The target is Protein LURP-one-related 7 from Arabidopsis thaliana. The site considered here spans strands, helices and the loops between them, and the binder is a 122-residue nanobody.

Target sequence: MADSETPYHPDPEDLRRIPVDLFASKKLPGLSSGDLGFADSSEHLVFILRKSSSSLKSLLDSSGVPLFSISRLHNGVWELHKGDVEKRKDLVLTVKRTSKRFSKTESEVSFAGESSENLVIKGVPFQKSCTIYSQDSIVAQTSLMYKLRQIYVGRSKFRLTIFPGSIDHSLVVAMVAIFLQG

Starting nanobody: ELQLVESGGGLVQAGGSLTVSCAASGRTFFDYAMGWSRQAPGKERELVAGITERGITKYADTVKGRFTISRDNAKNTLYLQMNSLKPEDTAMYYCAADQWFGSSGYSYFDYWGQGTQVTVSG

Computed backbone of the complex, before any changes:
């Protein structure tokens, strides 16, 4: 039975086999000075990263509504909580540096609560090299933009490619932000 | 808002050592990834050393093993210890800061000092 009267059809998200690109930039329309923006390929803001201090950051949506607070506890441990830095709620995940050799860094992401598998982040922060793994699969990966694309997109710092999967894009952005700080 | 002032440059003999410093004021020093860049006459500015907010360091290949970057967050001061200096190290040395993730050679720093001259003779 073709169901043309109720516009229910297979969830288009089942067809999301295409990686999504976000571009990190310090200069974008609508972005406040001092913030770091993550924009789509049309330069529309998707997420905003705001630094309150060296150990406290906010991830905001495109409208400036707080999604997560990012706080550093002991050396090498970061926590991600729902909500604003002033009204932190549930712990979502922690990121802990597990290895540093020369310029290469590895970190482990542990989700709060249920039995989600941990993620591993590997890369070289100064080269904006960051790859997030779930077991043997790549969840997301950063890449440097070429000089011409940097000029075209403003002073973009890097591109973040998020591969199809179940992990919320805002969590991926938060993990990348934590890791690239070194 | 962040102000950076370098000091400690000067004339030094080849093979010698020199430490340059960068005093930061205006904002919390440890909120920034920091770096030292240098520019010799007629050449492009190049990143010499960088240090993240969390202390991960990076060096240009031409200075590895000879130069050491460090930061003293209590004094809001960045250092570059330069050993085994060569005439090729002669340059104006600039302190720089980046609010987000530091420089990889394609990134631009947000704040710069005025520079301090290092001249290596002999």
């Amino acid at each position: 039975m073709a169901d043309s009267e109720t516009p229910y059809h297979p969830d288009p998200e089942d067809l999301r086999r295409i990686p999504v690109d976000l571009f990190a930039s310090k200069k974008l329309p609508g972005l406040s000075s001092g913030d770091l923006g993550f924009a789509d390929s049309s330069e529309h803001l998707v997420f905003i990263l705001r630094k309150s201090s060296s150990s406290l950051k906010s991830l905001l949506d495109s409208s400036g509504v707080p999604l997560f607070s990012i706080s550093r506890l002991h050396n090498g441990v970061w926590e991600l909580h729902k909500g604003d830095v002033e009204k932190r709620k549930d712990l979502v995940l922690t990121v802990k540096r597990t290895s540093k050799r020369f310029s290469k860094t590895e970190s482990e992401v542990s989700f709060a609560g249920e039995s989600s598998e941990n993620l591993v982040i590997k890369g070289v922060p100064f080269q904006k090299s960051c790859t997030i793994y779930s077991q043997d699969s790549i969840v997301a990966q950063t890449s440097l933009m070429y000089k011409l694309r940097q000029i075209y997109v403003g002073r973009s710092k890097f591109r973040l490619t998020i591969f199809p999967g179940s992990i919320d894009h805002s969590l991926v952005v938060a993990m990348v932000a934590i890791f690239l700080q070194g | 808002e962040l102000q950076l002032v370098e000091s400690g440059g000067g004339l030094v003999q080849a093979g010698g050592s020199l430490t340059v410093s960068c005093a930061a004021s205006g904002r919390t020093f440890f909120d920034y990834a920091m770096g030292w860049s240098r520019q010799a006459p007629g050449k492009e500015r190049e990143l010499v050393a960088g240090i993240t907010e969390r202390g991960i360091t990076k060096y240009a290949d031409t200075v590895k093993g000879r130069f050491t970057i460090s930061r003293d967050n209590a004094k809001n001061t960045l250092y570059l210890q330069m050993n085994s200096l060569k005439p090729e190290d002669t340059a104006m040395y600039y302190c720089a800061a980046d609010q987000w993730f530091g420089s990889s050679g394609y990134s631009y720093f947000d704040y710069w000092g005025q520079g301090t001259q290092v001249t290596v003779s002999g």

All structures and binding outcomes below are computed predictions, and none has been measured. Residues are numbered sequentially along each chain, not by an antibody scheme. Each variant is made from the template, meaning the best design so far. The first template is the starting nanobody, which has no reliably predicted position on the target.

Problem: Can the CDR3 swaps G102Q and S103V be regarded as beneficial for engagement of the target?

Solution: No, the pair is predicted to be detrimental. It adds a polar side chain at binder position 102 and replaces a small hydroxyl-bearing one with a branched hydrocarbon at 103. Neither design is placed with confidence, so contacts cannot explain the decline. The template is unchanged.

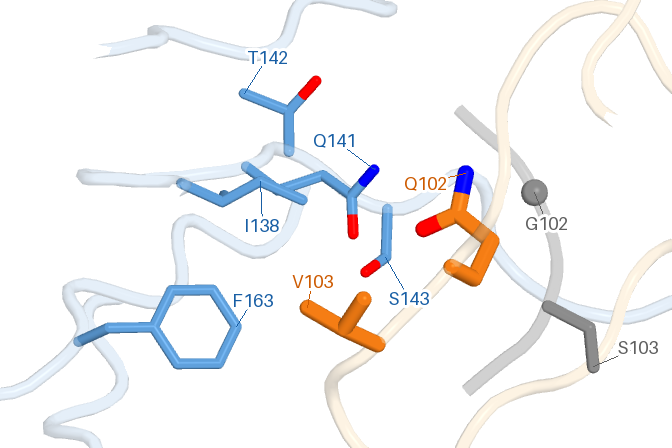
G102Q and S103V are shown near target Q141, T142 and F163, with the old binder laid onto the new pose, old side chains gray, new ones orange and target residues blue. Here and below, any dashes link polar atoms that lie close in one sampled model; the discussion ignores those that don't recur across predictions.

Problem: Determine whether the variant with I56S and K58Y in CDR2 retains, exceeds, or falls short of the binding of the template.

Solution: It far exceeds it in the prediction, and a well-defined complex appears. Binder Y58 rests against target loop residues F126 and Q127 and hydrogen-bonds to the latter, while binder S56 only grazes target R97, K100, T105, P125 and G182. An aromatic ring plausibly suits that loop better than a charged lysine, though the two swaps are not tested separately. Both enter the template.

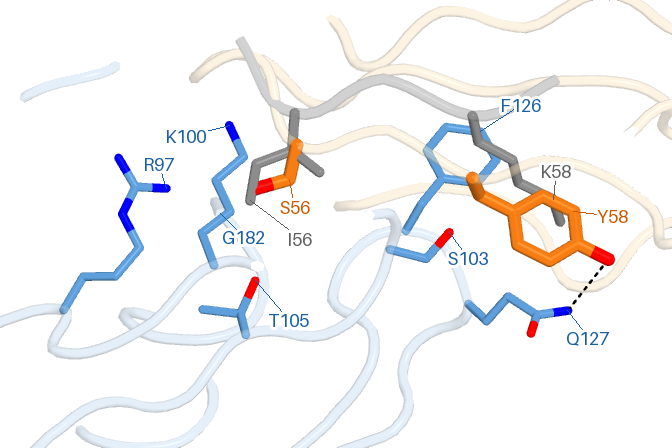
I56S and K58Y are shown with target R97, K100, F126, Q127 and G182.

Problem: How would Y58K in CDR2, together with Y108H in CDR3, change the interaction with the target?

Solution: They are predicted to weaken it greatly. In the template, binder Y58 engages target F126 and Q127, and the backbone of binder Y108 hydrogen-bonds to target K157. With both tyrosines replaced, the nanobody has no dependable placement, and either swap could contribute. Neither is kept.

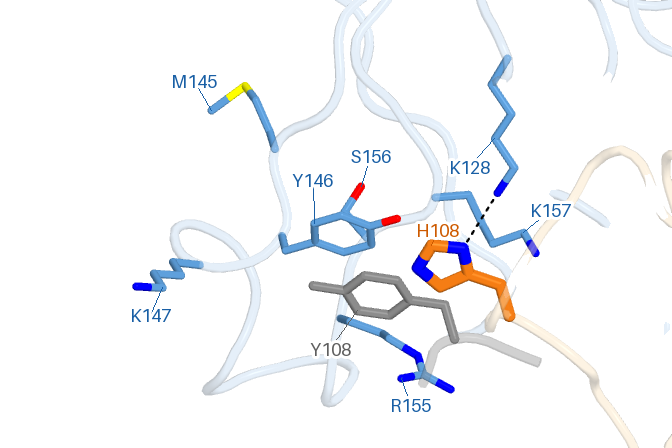
Y108H is shown with target Y146, R155 and K157.

Problem: Would you expect Y58K with the CDR3 swap D110L to destabilise the binder–target complex?

Solution: Yes, the modelled complex is strongly destabilised, and its geometry becomes uncertain. Binder D110 forms a salt bridge with target K26 in the template, which leucine cannot do. That loss may add to the cost of removing the ring at binder position 58. The template stands.

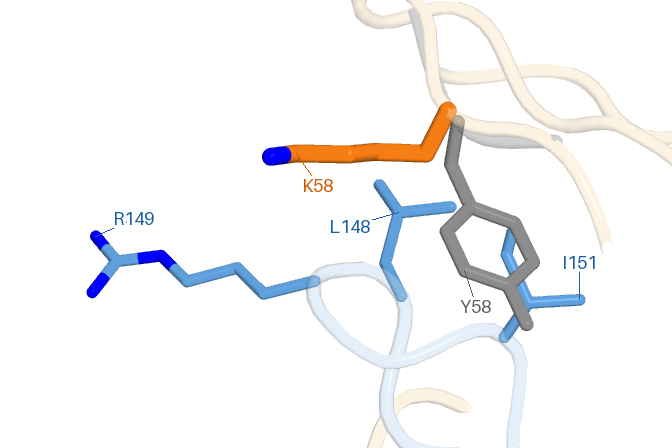
Y58K is shown near target L148, R149 and I151, with the old binder overlaid on the new pose.

Problem: Should Y58K and the CDR3 swap Y106W go into the affinity-maturation round?

Solution: No; together they seem to undermine predicted binding severely. Binder Y106 lies against Y146 on a target helix. Tryptophan is also aromatic, but the variant yields no trustworthy structure to show whether the larger ring fits. Both swaps are set aside.

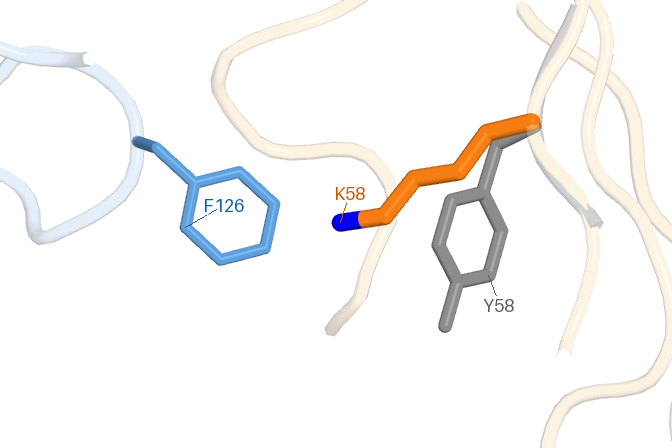
Y58K is shown near target F126, with the old binder overlaid on the new pose.

Problem: Can Y58K with the CDR3 swap F109T be regarded as beneficial for engagement of the target?

Solution: No, the computed effect is highly detrimental. Binder Y58 and F109 both press against target F126 in the template, so this variant takes two aromatic partners away from one target ring. That may be why it finds no clear binding arrangement. The template stays.

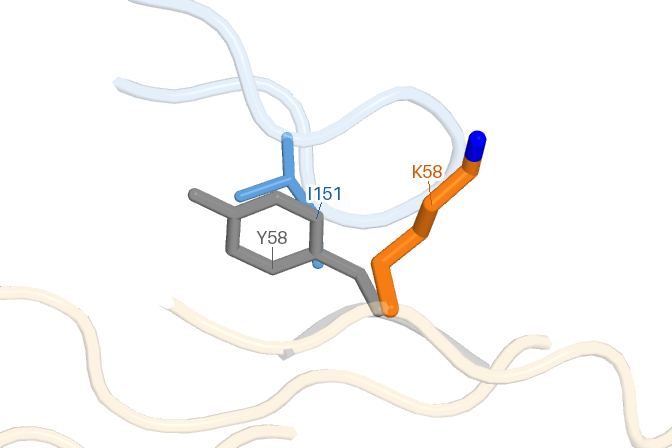
Y58K is shown near target I151, with the old binder superimposed on the new pose.

Problem: Determine whether the variant with Y58K and the CDR3 swap G102F retains, exceeds, or falls short of the binding of the template.

Solution: It is predicted to fall far short, again without a reliable placement, and is dropped. Binder G102 hydrogen-bonds through its backbone to target K128, and a bulky ring might disturb that approach. However, every variant containing Y58K fares alike whatever its companion swap. This points to the loss of binder Y58 as the shared cause, although Y58K is never tested alone.

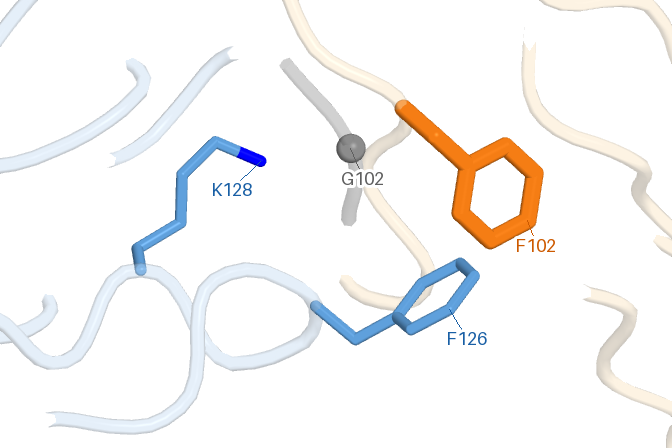
G102F is shown with target F126 and K128.

Problem: How would R54G in CDR2 change the interaction with the target?

Solution: It would strengthen it greatly, according to the prediction. Binder R54 lies against target R72, W78, Q181 and G182, but holds its positive charge close to target R72 and R97. Glycine removes that charge and makes a backbone-to-backbone hydrogen bond with target Q181, so relief of repulsion is a likely explanation. Elsewhere, binder F30 meets target S55, while binder D31 gives up a hydrogen bond to target S54 and replaces binder E53 in a salt bridge with target K51. R54G joins the template.

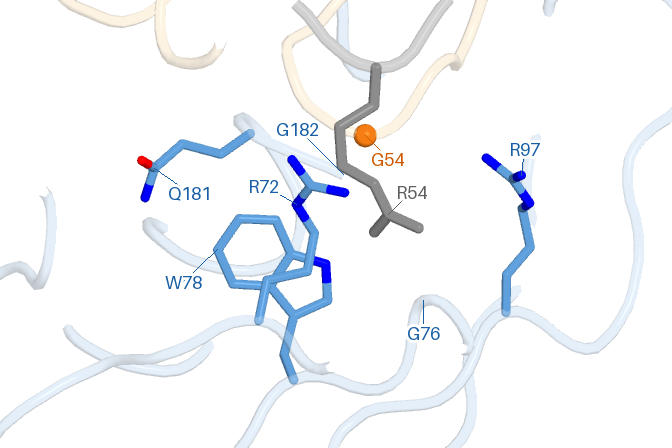
R54G is shown with target R72, W78, R97 and Q181.

Problem: Would you expect G54Y in CDR2 with W100Q in CDR3 to destabilise the complex?

Solution: Yes, a large destabilisation is predicted. Binder W100 spreads across target K26, L36, L49, R50, K51 and K57 and hydrogen-bonds to the backbone of target G34. Glutamine makes other hydrogen bonds but keeps only the packing against target L36. Binder Y54, meanwhile, preserves the backbone bond to target Q181 and adds packing nearby. The contacts suggest that losing the broad indole ring is the costly part, though this pair alone cannot establish it. Neither swap is kept.

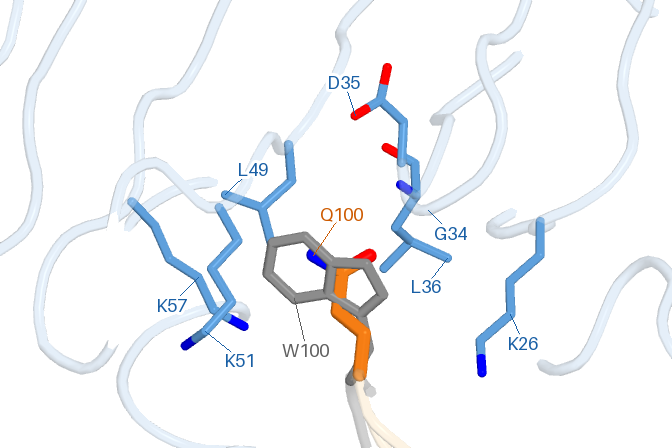
W100Q is shown with target K26, G34, L36, L49, K51 and K57.

Problem: Should G54Y alone go into the affinity-maturation round?

Solution: It is optional; predicted binding seems unaffected. Tyrosine covers target R72, W78, Q181 and G182, as arginine did, and retains glycine's backbone bond. Binder position 54 evidently tolerates bulk, which supports charge as arginine's drawback and implicates W100Q in the previous variant. The template keeps G54.

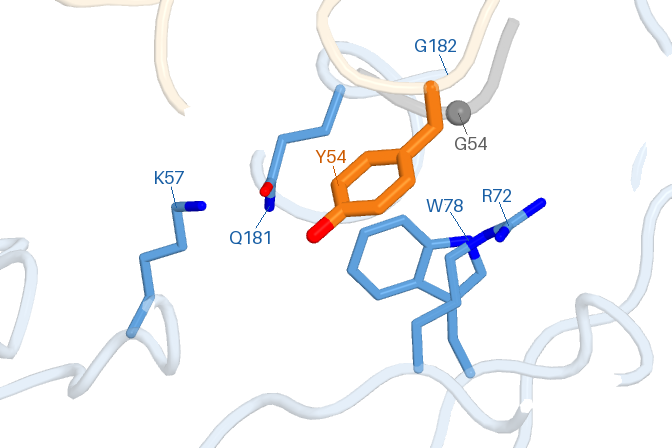
G54Y is shown with target R72, W78, Q181 and G182.

Problem: Can G55Q in CDR2 with S107D in CDR3 be regarded as beneficial for engagement of the target?

Solution: Yes, the pair is predicted to be beneficial. Binder position 55 only brushes target R97, K100 and G182, before and after. Binder S107 has no lasting contact, whereas D107 forms a salt bridge with target K128. The bridge is the visible change, but that does not show that it causes the gain. Both swaps are carried forward.

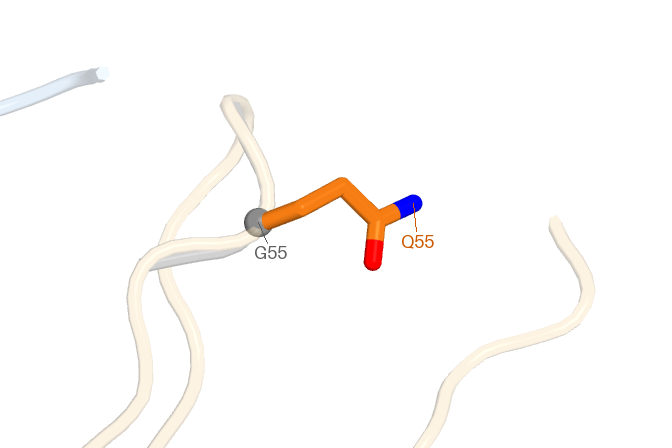
G55Q is shown with no target residue close enough to draw.

Problem: Determine whether the variant with I51V in CDR2 and Q99K in CDR3 retains, exceeds, or falls short of the binding of the template.

Solution: It retains about the same modelled binding. Either side chain at binder position 51 only skims target F126. Binder K99 preserves glutamine's hydrogen bonds to target G34 and K51 and adds some packing against the latter. The largely conserved contacts probably explain the tie, and the template is unchanged.

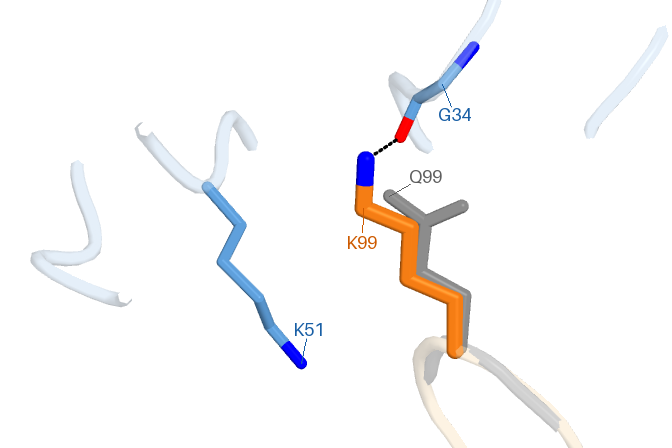
Q99K is shown with target G34 and K51.

Problem: How would D107L in CDR3 change the interaction with the target?

Solution: It likely wouldn't change it, by the prediction. Leucine loses the salt bridge to target K128 and finds no steady partner, while contacts elsewhere shift in both directions. The bridge therefore appears dispensable, and the earlier gain from G55Q with S107D remains unexplained by the contacts. The template keeps D107.

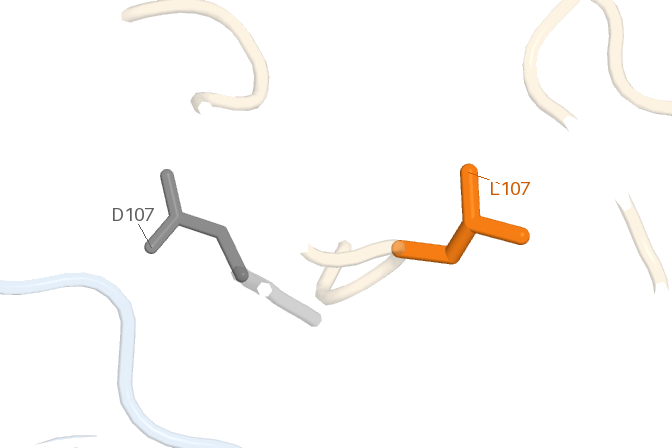
D107L is shown with the old binder overlaid on the new pose and no target residue near enough to draw.

Problem: Would you expect F101L in CDR3 to destabilise the complex?

Solution: No, computed stability stays about the same. Binder F101 nestles among target L36, K128, F158, A177, L180 and Q181. Leucine no longer reaches target A177 or Q181, but keeps the others and adds K157. A smaller hydrophobic side chain seems sufficient in this largely nonpolar patch. The template keeps F101.

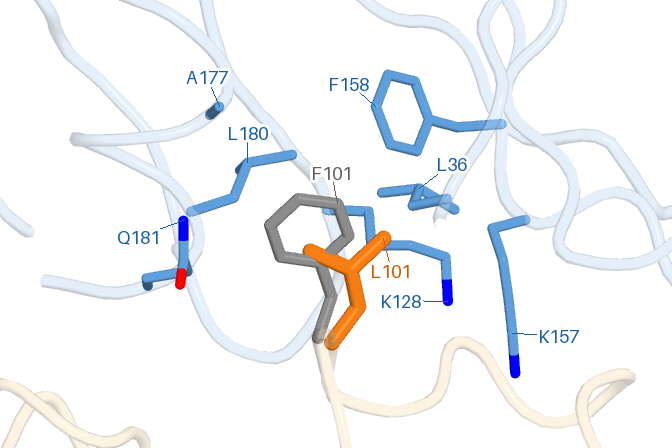
F101L is shown with target L36, K128, F158, A177 and L180.

The best design overall carries R54G, G55Q, I56S, K58Y and S107D. It ranks far above the starting nanobody in predicted binding, and its interface is modelled with confidence.

Final nanobody: ELQLVESGGGLVQAGGSLTVSCAASGRTFFDYAMGWSRQAPGKERELVAGITEGQSTYYADTVKGRFTISRDNAKNTLYLQMNSLKPEDTAMYYCAADQWFGSSGYDYFDYWGQGTQVTVSG

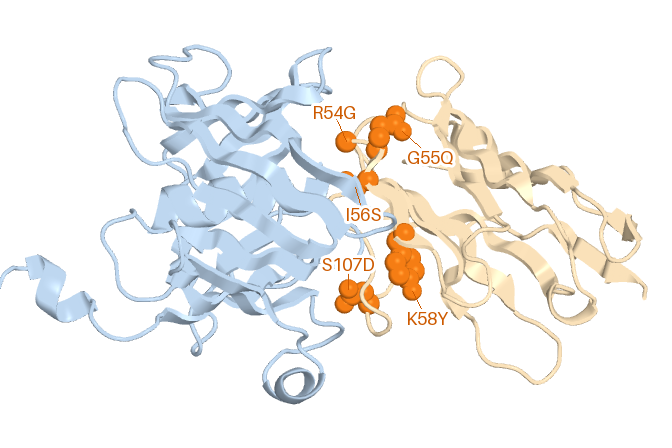
The whole final complex is shown with the target pale blue, the binder pale orange and the side chains that differ from the start as orange spheres.

The predictions favor a binder that engages this target mainly through CDR2 and CDR3. They most clearly support tyrosine at binder position 58, against target F126 and Q127, and tryptophan at 100, across target L36, L49 and the neighbouring basic side chains. Binder position 54 does well uncharged, as glycine or tyrosine, with its backbone bonded to target Q181. Position 101 accepts either of the hydrophobic residues tried, phenylalanine or leucine.

The favored design also places binder S56 within hydrogen-bonding reach of target R97 and binder F109 against target F126. It meets the site's many lysines and arginines with binder D31, E53, D98, D107 and D110, although the individual value of these contacts is mostly untested and the bridge from D107 appears optional. The changes to avoid, as far as the predictions show, are a positive charge at binder position 54, lysine in place of the ring at 58, and a smaller polar side chain in place of the tryptophan at 100.